# Designing a minibinder against a GRAM domain-containing protein

A tryptophan on one helix of the target, a GRAM domain-containing protein, marked the binding site. Beside it lay a patch of nonpolar side chains, bordered by charged ones. The starting binder had 68 residues and three helices.

Target sequence: MKRLPKKDVEQFWKKKEEDIGEKIEGRNMAEFIGGYQNFSGPILGILFYTESAFYFQTFPRQKALFSFMRAEQPEREENRLNFRILWSDVEKIDIPPRKYPFLALLSPPDYRIFIDYQSNRQKMTLALTMHCQEDRSRLIDFYKDRKIKKEW

Starting binder: MTEREKELRRQVMRVISRARKRGEINEEQAEQVFFLFMGVGELDFSDPNLTTKDVVEEVEEAVEEYRQ

Every structure and outcome here was computed, and none was measured. Each design was compared with its parent, the best design up to that point. Changed positions always belong to the binder.

## Helix 2 and the target's tryptophan

The first design changed E to D at positions 5 and 31 and A to S at position 62. If tested, it was expected to come out far behind the parent. Binder D31 kept a hydrogen bond to target W13 and a salt bridge to target R27, but the shorter side chain lost its packing against them and target V9. That may have mattered, although the other changes could have contributed.

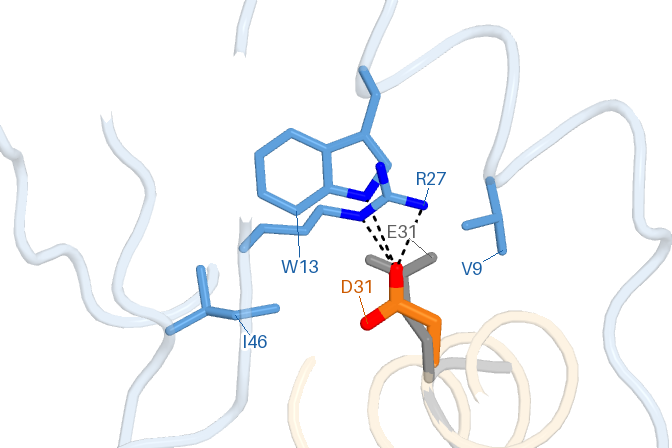
E to D at position 31 near target V9, W13, R27 and I46, with the old side chain gray, the new one orange and target residues blue. Each close-up shows one of several predicted models, with close polar atoms joined by dashes; a bond that most other predictions lack is treated as absent in the text.

According to the prediction, changing E to K at position 28, F to H at position 34 and G to P at position 39 made the binder far worse than the parent. No reliable complex emerged, so the causes were only inferred. Binder E28 had paired with target K6, which lysine would repel, and binder F34 had rested on target M29, L44 and G45, a poor setting for polar histidine. Proline also tends to break helices.

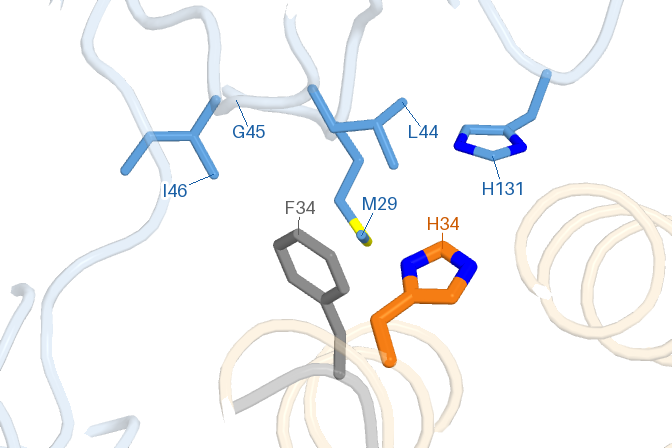
F to H at position 34, with target M29, L44, G45, I46 and H131.

## Helix 1 and the neighboring surface

Against the target, R to L at position 14 made for a better predicted binder. The arginine had made no lasting contact, whereas leucine lay against target H131, plausibly covering part of its ring. This design became the parent.

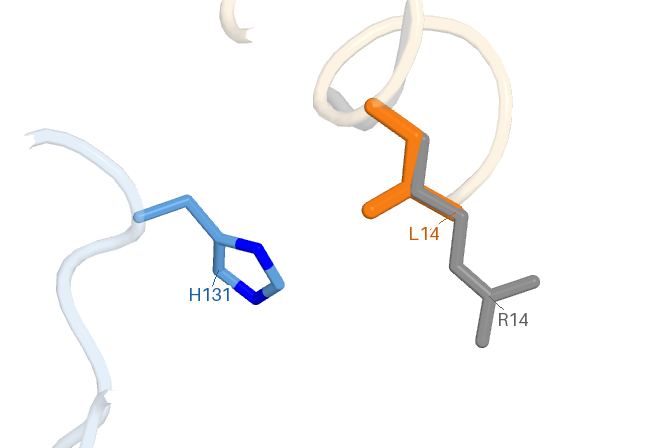
R to L at position 14, with target H131.

Changing R to Q at position 9, M to A at position 13 and E to A at position 61 left predicted binding about the same, and the parent stayed. Alanine at 13 still reached target M29, L44 and H131, losing only target E31, so the long methionine seemed dispensable. Position 9 only grazed target L44, and position 61 had no regular partner.

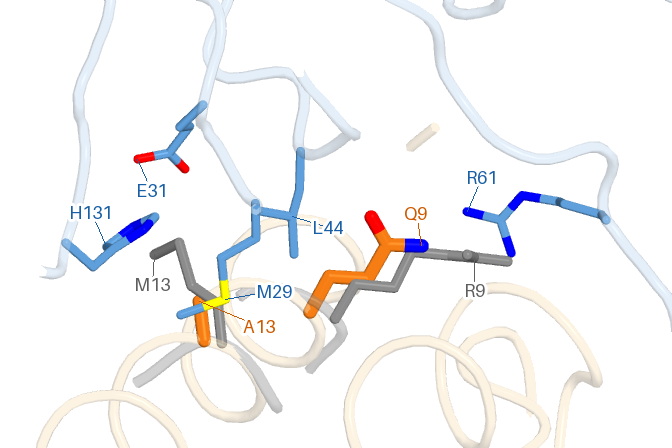
M to A at position 13 and R to Q at position 9, with target M29, E31, L44, R61 and H131.

The combination of E to V at position 31, L to F at position 36 and M to V at position 38 was computed to be unfavorable. Valine at 31 touched target W13 and R27 but could form neither the hydrogen bond nor the salt bridge. Valine at 38 fell short of target L44 and F59, which methionine had reached. Position 36 stayed on target L4, leaving the valines as the likelier causes.

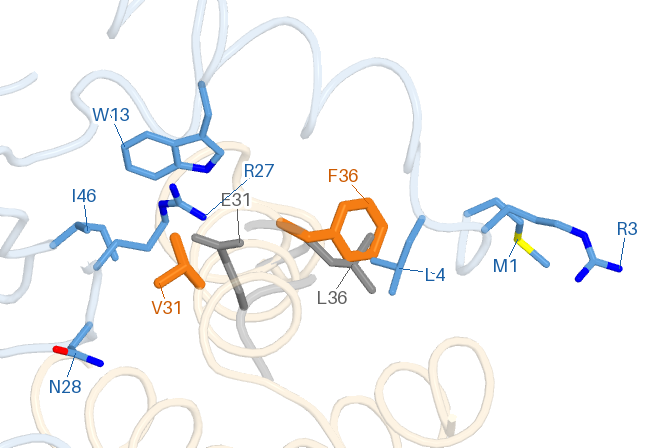
E to V at position 31 and L to F at position 36, with target M1, R3, L4, W13, R27, N28 and I46.

With R to H at position 10, M to A at position 13 and K to N at position 21 built in, the binder was predicted to be a tighter partner, and it became the parent. Binder H10 met target E31 with a hydrogen bond in place of a salt bridge. Binder N21 kept a bond to the backbone of target H131 but lost target Y111, while binder A13 stayed on target M29 and L44. Smaller side chains perhaps let helix 1 settle better, since binder K6 gained a bond to the backbone of target S40 and binder R9 now lay on target L44.

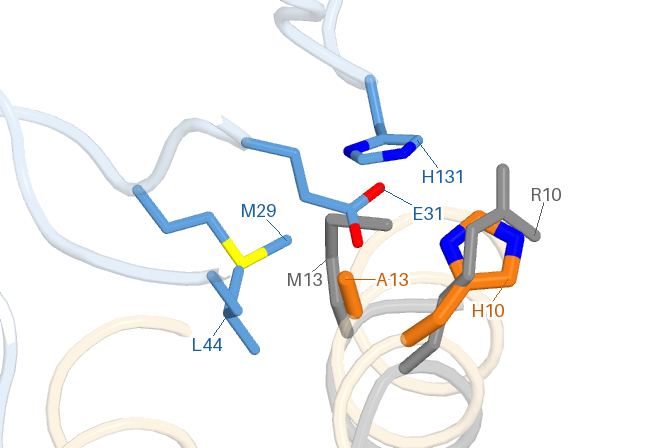
M to A at position 13 and R to H at position 10, with target M29, E31, L44 and H131.

A design with I to T at position 16, R to E at position 20 and A to S at position 62 was expected to finish far behind the parent. Threonine lost isoleucine's contact with target M29. Binder R20 had formed salt bridges with target E134 and D135, and glutamate instead put negative charge beside target D135. Both were plausible penalties.

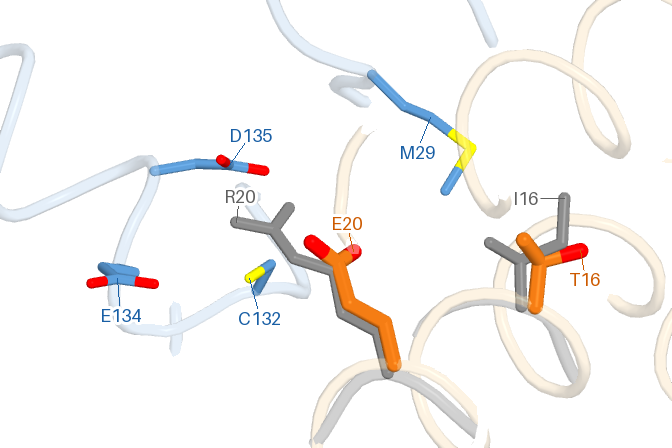
R to E at position 20 and I to T at position 16, with target M29, C132, E134 and D135.

## The center of the interface

The variant with E to K at position 31, E to I at position 42 and A to K at position 62 was predicted to bind far worse than the parent. The binder shifted, and its K31 paired with target D135, away from target W13 and R27. Repulsion from that arginine may have driven the move. Positions 42 and 62 lost touch with target M1.

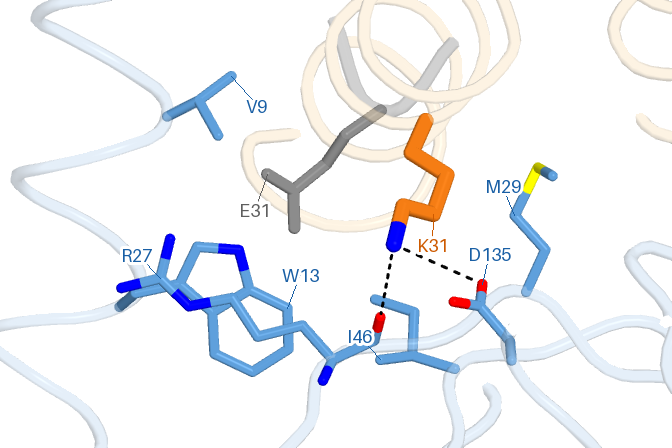
E to K at position 31, with target V9, W13, R27, M29, I46 and D135.

Changing F to Y at positions 34 and 35 and L to A at position 43 made for a much poorer binder in the model. Binder Y34 lost target L44, G45 and I46, and binder Y35 lost target W13 and I46. Hydroxyl groups are costly to bury without a partner, which may explain the retreat. Position 43 also lost a backbone hydrogen bond to target R61.

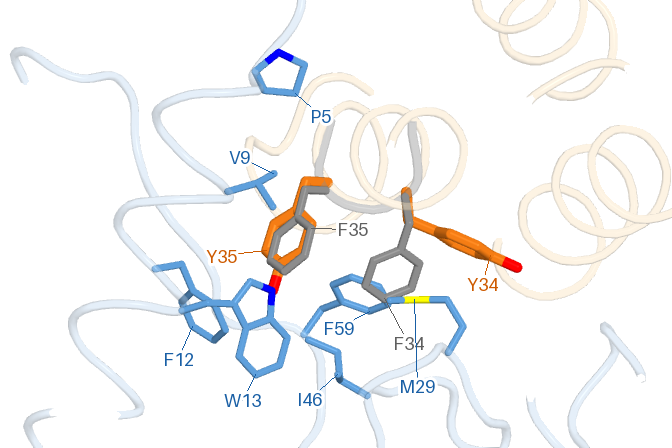
F to Y at positions 34 and 35, with target P5, V9, F12, W13, M29, I46 and F59.

F to L at position 35 made predicted binding essentially no different, so the parent stayed. Leucine kept target V9 and F59 and gained target L65, while giving up target F12, W13 and I46. This pocket apparently accepted a nonpolar side chain without a ring.

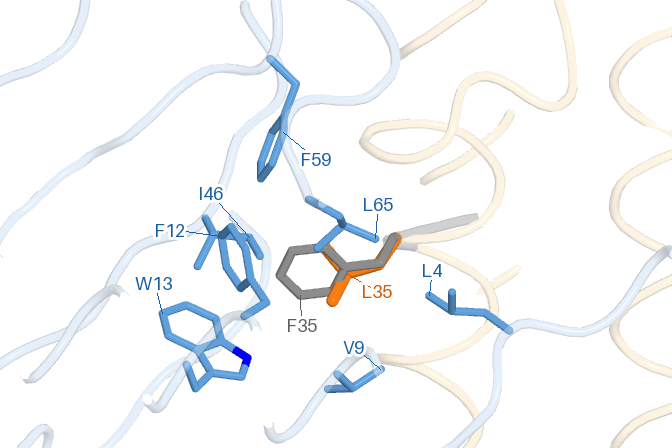
F to L at position 35, with target L4, V9, F12, W13, I46, F59 and L65.

Together, A to V at position 13, F to L at position 37 and E to K at position 65 were modelled as unfavorable. Binder V13 added contacts with target E31 and H131, while binder E31 and F34 lost some packing. Size alone was an unlikely cause, since methionine had fitted at 13, but valine's branching suits helices poorly. Positions 37 and 65 had only brushed the target.

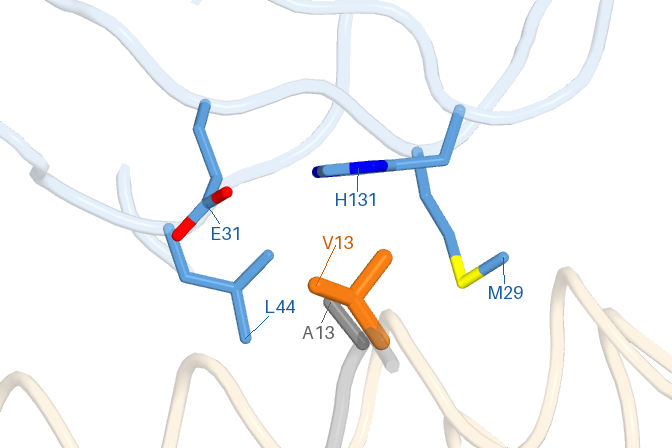
A to V at position 13, with target M29, E31, L44 and H131.

Given R to Q at position 9, F to L at position 35 and A to L at position 62, the binder was expected to hold the target more tightly, and this design became the parent. Binder Q9 stayed on target L44, binder L35 lay on target V9, F12 and F59, and binder L62 skimmed target K2. Elsewhere, binder E5 gained a salt bridge to target R61, and binder M1 and K6 met target I43. The change at 35 had been neutral alone, so the gain appeared to need one or both of the others.

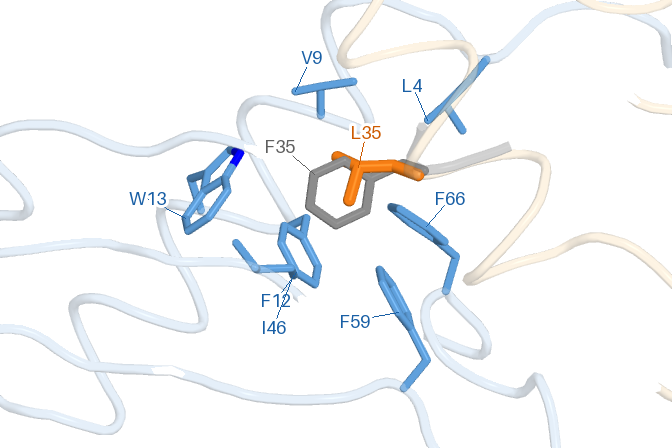
F to L at position 35, with target L4, V9, F12, W13, I46, F59 and F66.

Changing A to G at position 13, E to D at position 31 and Y to F at position 66 was expected to put the design behind the parent. Glycine, a poor helix former, hardly reached target M29 and L44. Phenylalanine lacked tyrosine's hydroxyl and lost both the bond to the backbone of target L4 and the contact with target R3. Binder D31 kept its polar partners, so the contacts pointed more toward positions 13 and 66.

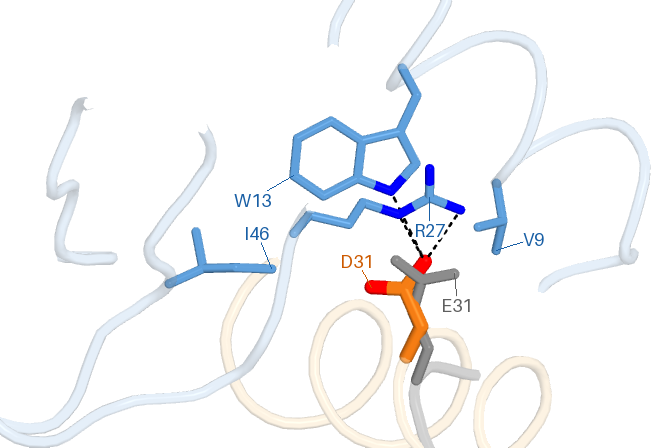
E to D at position 31, with target V9, W13, R27 and I46.

## The loops and the rim

According to the prediction, the variant with L to I at position 43 bound much as the parent did, and it was not kept. This loop position lost a backbone hydrogen bond to target K63, and binder D44 replaced binder E5 as the partner of target R61. The loop's contacts seemed adaptable.

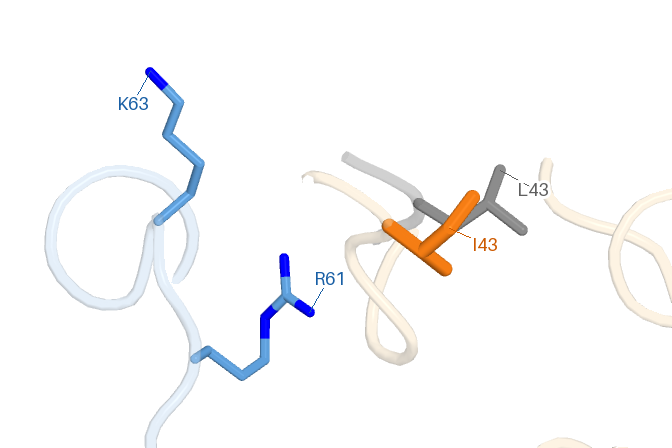
L to I at position 43, with target R61 and K63.

E to D at position 27, E to Q at position 31 and E to W at position 65 made for a worse predicted binder. Binder D27 lost the salt bridge to target R138 but remained near the acidic target D135. Binder Q31 hydrogen-bonded to target W13 and R27, without a charge to pair with the arginine. New packing of binder W65 on target M1, K2 and R3 apparently did not compensate.

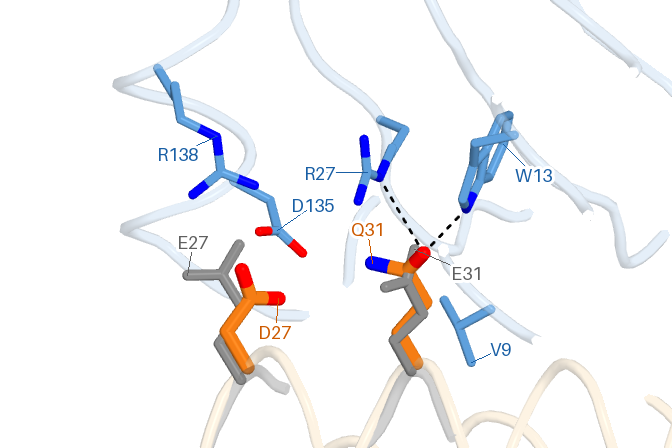
E to Q at position 31 and E to D at position 27, with target V9, W13, R27, D135 and R138.

Changing E to D at position 5, V to L at position 40 and Q to N at position 68 made computed binding weaker. Binder V40 had rested on target F66, whereas leucine only grazed target L4, suggesting a poorer fit. Position 5 lost its salt bridge to target R61, and position 68 remained without a partner.

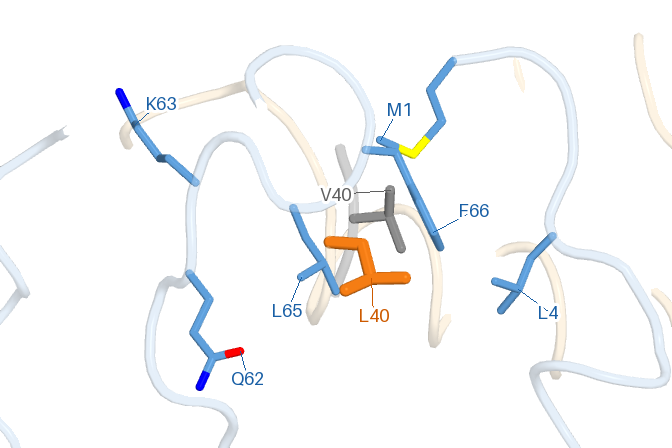
V to L at position 40, with target M1, L4, Q62, K63, L65 and F66.

The set of K to R at position 6, E to F at position 27 and E to L at position 65 was predicted to be unfavorable. Binder R6 kept the bond to the backbone of target S40 but lost target I43. Binder F27 gave up the salt bridge to target R138 and found little to pack against among charged neighbors. Binder L65 lay on target M1 and R3 but lost a backbone bond to the latter.

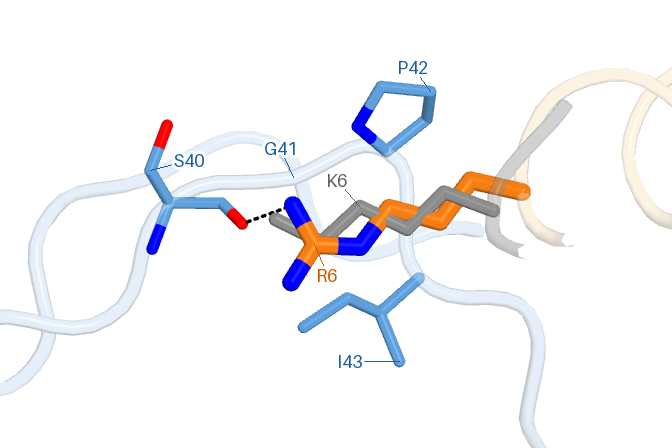
K to R at position 6, with target S40, G41, P42 and I43.

With E to D at position 5 and L to V at positions 14 and 62, the binder was expected to be an essentially unchanged partner, and the parent stayed. Here binder D5 kept the salt bridge to target R61. Both leucines had only brushed the target in this parent, so shortening them probably cost little.

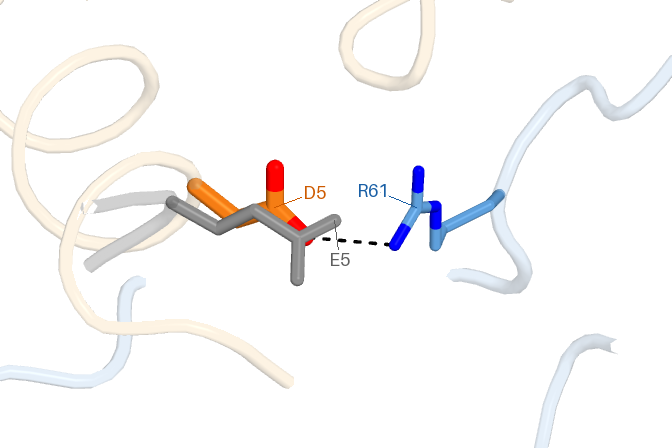
E to D at position 5, with target R61.

## What the target wanted

The best design overall was the one that introduced Q9, L35 and L62, having inherited H10, A13, L14 and N21. It was predicted to bind far better than the starting design, in a confidently modelled complex.

Final binder: MTEREKELQHQVALVISRARNRGEINEEQAEQVFLLFMGVGELDFSDPNLTTKDVVEEVEELVEEYRQ

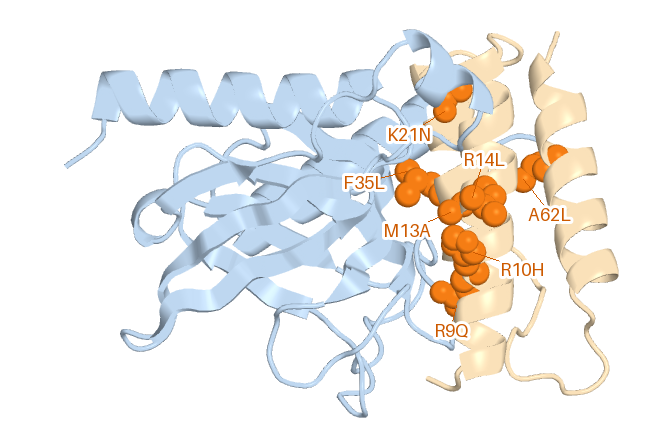
The whole final complex, with the target pale blue, the binder pale orange and side chains that differ from the start as orange spheres.

Most changes came in groups, so the preferences at single positions were largely inferred. The predictions favored a nonpolar center on helix 2: binder F34 and M38 against target L44 and F59, leucine or phenylalanine at 35 against target V9 and F59, and valine at 40 against target F66. On helix 1, they favored alanine at 13 and isoleucine at 16 over target M29, with neutral residues at 9, 10, 14 and 21.

Around that center, the predictions favored matched polar partners. Binder E31 joined target W13 and R27, and every design that replaced it fared worse. Binder R20 faced target E134 and D135, binder E27 faced target R138, binder E28 faced target K6, and binder Y66 bonded to the backbone of target L4.

The predictions argued against reversing those charges, adding polar groups at binder positions 34 and 35, shortening position 38, or placing glycine or proline within the binding helices. Extra nonpolar bulk at binder position 65 added contacts, but both designs carrying it were predicted to bind worse.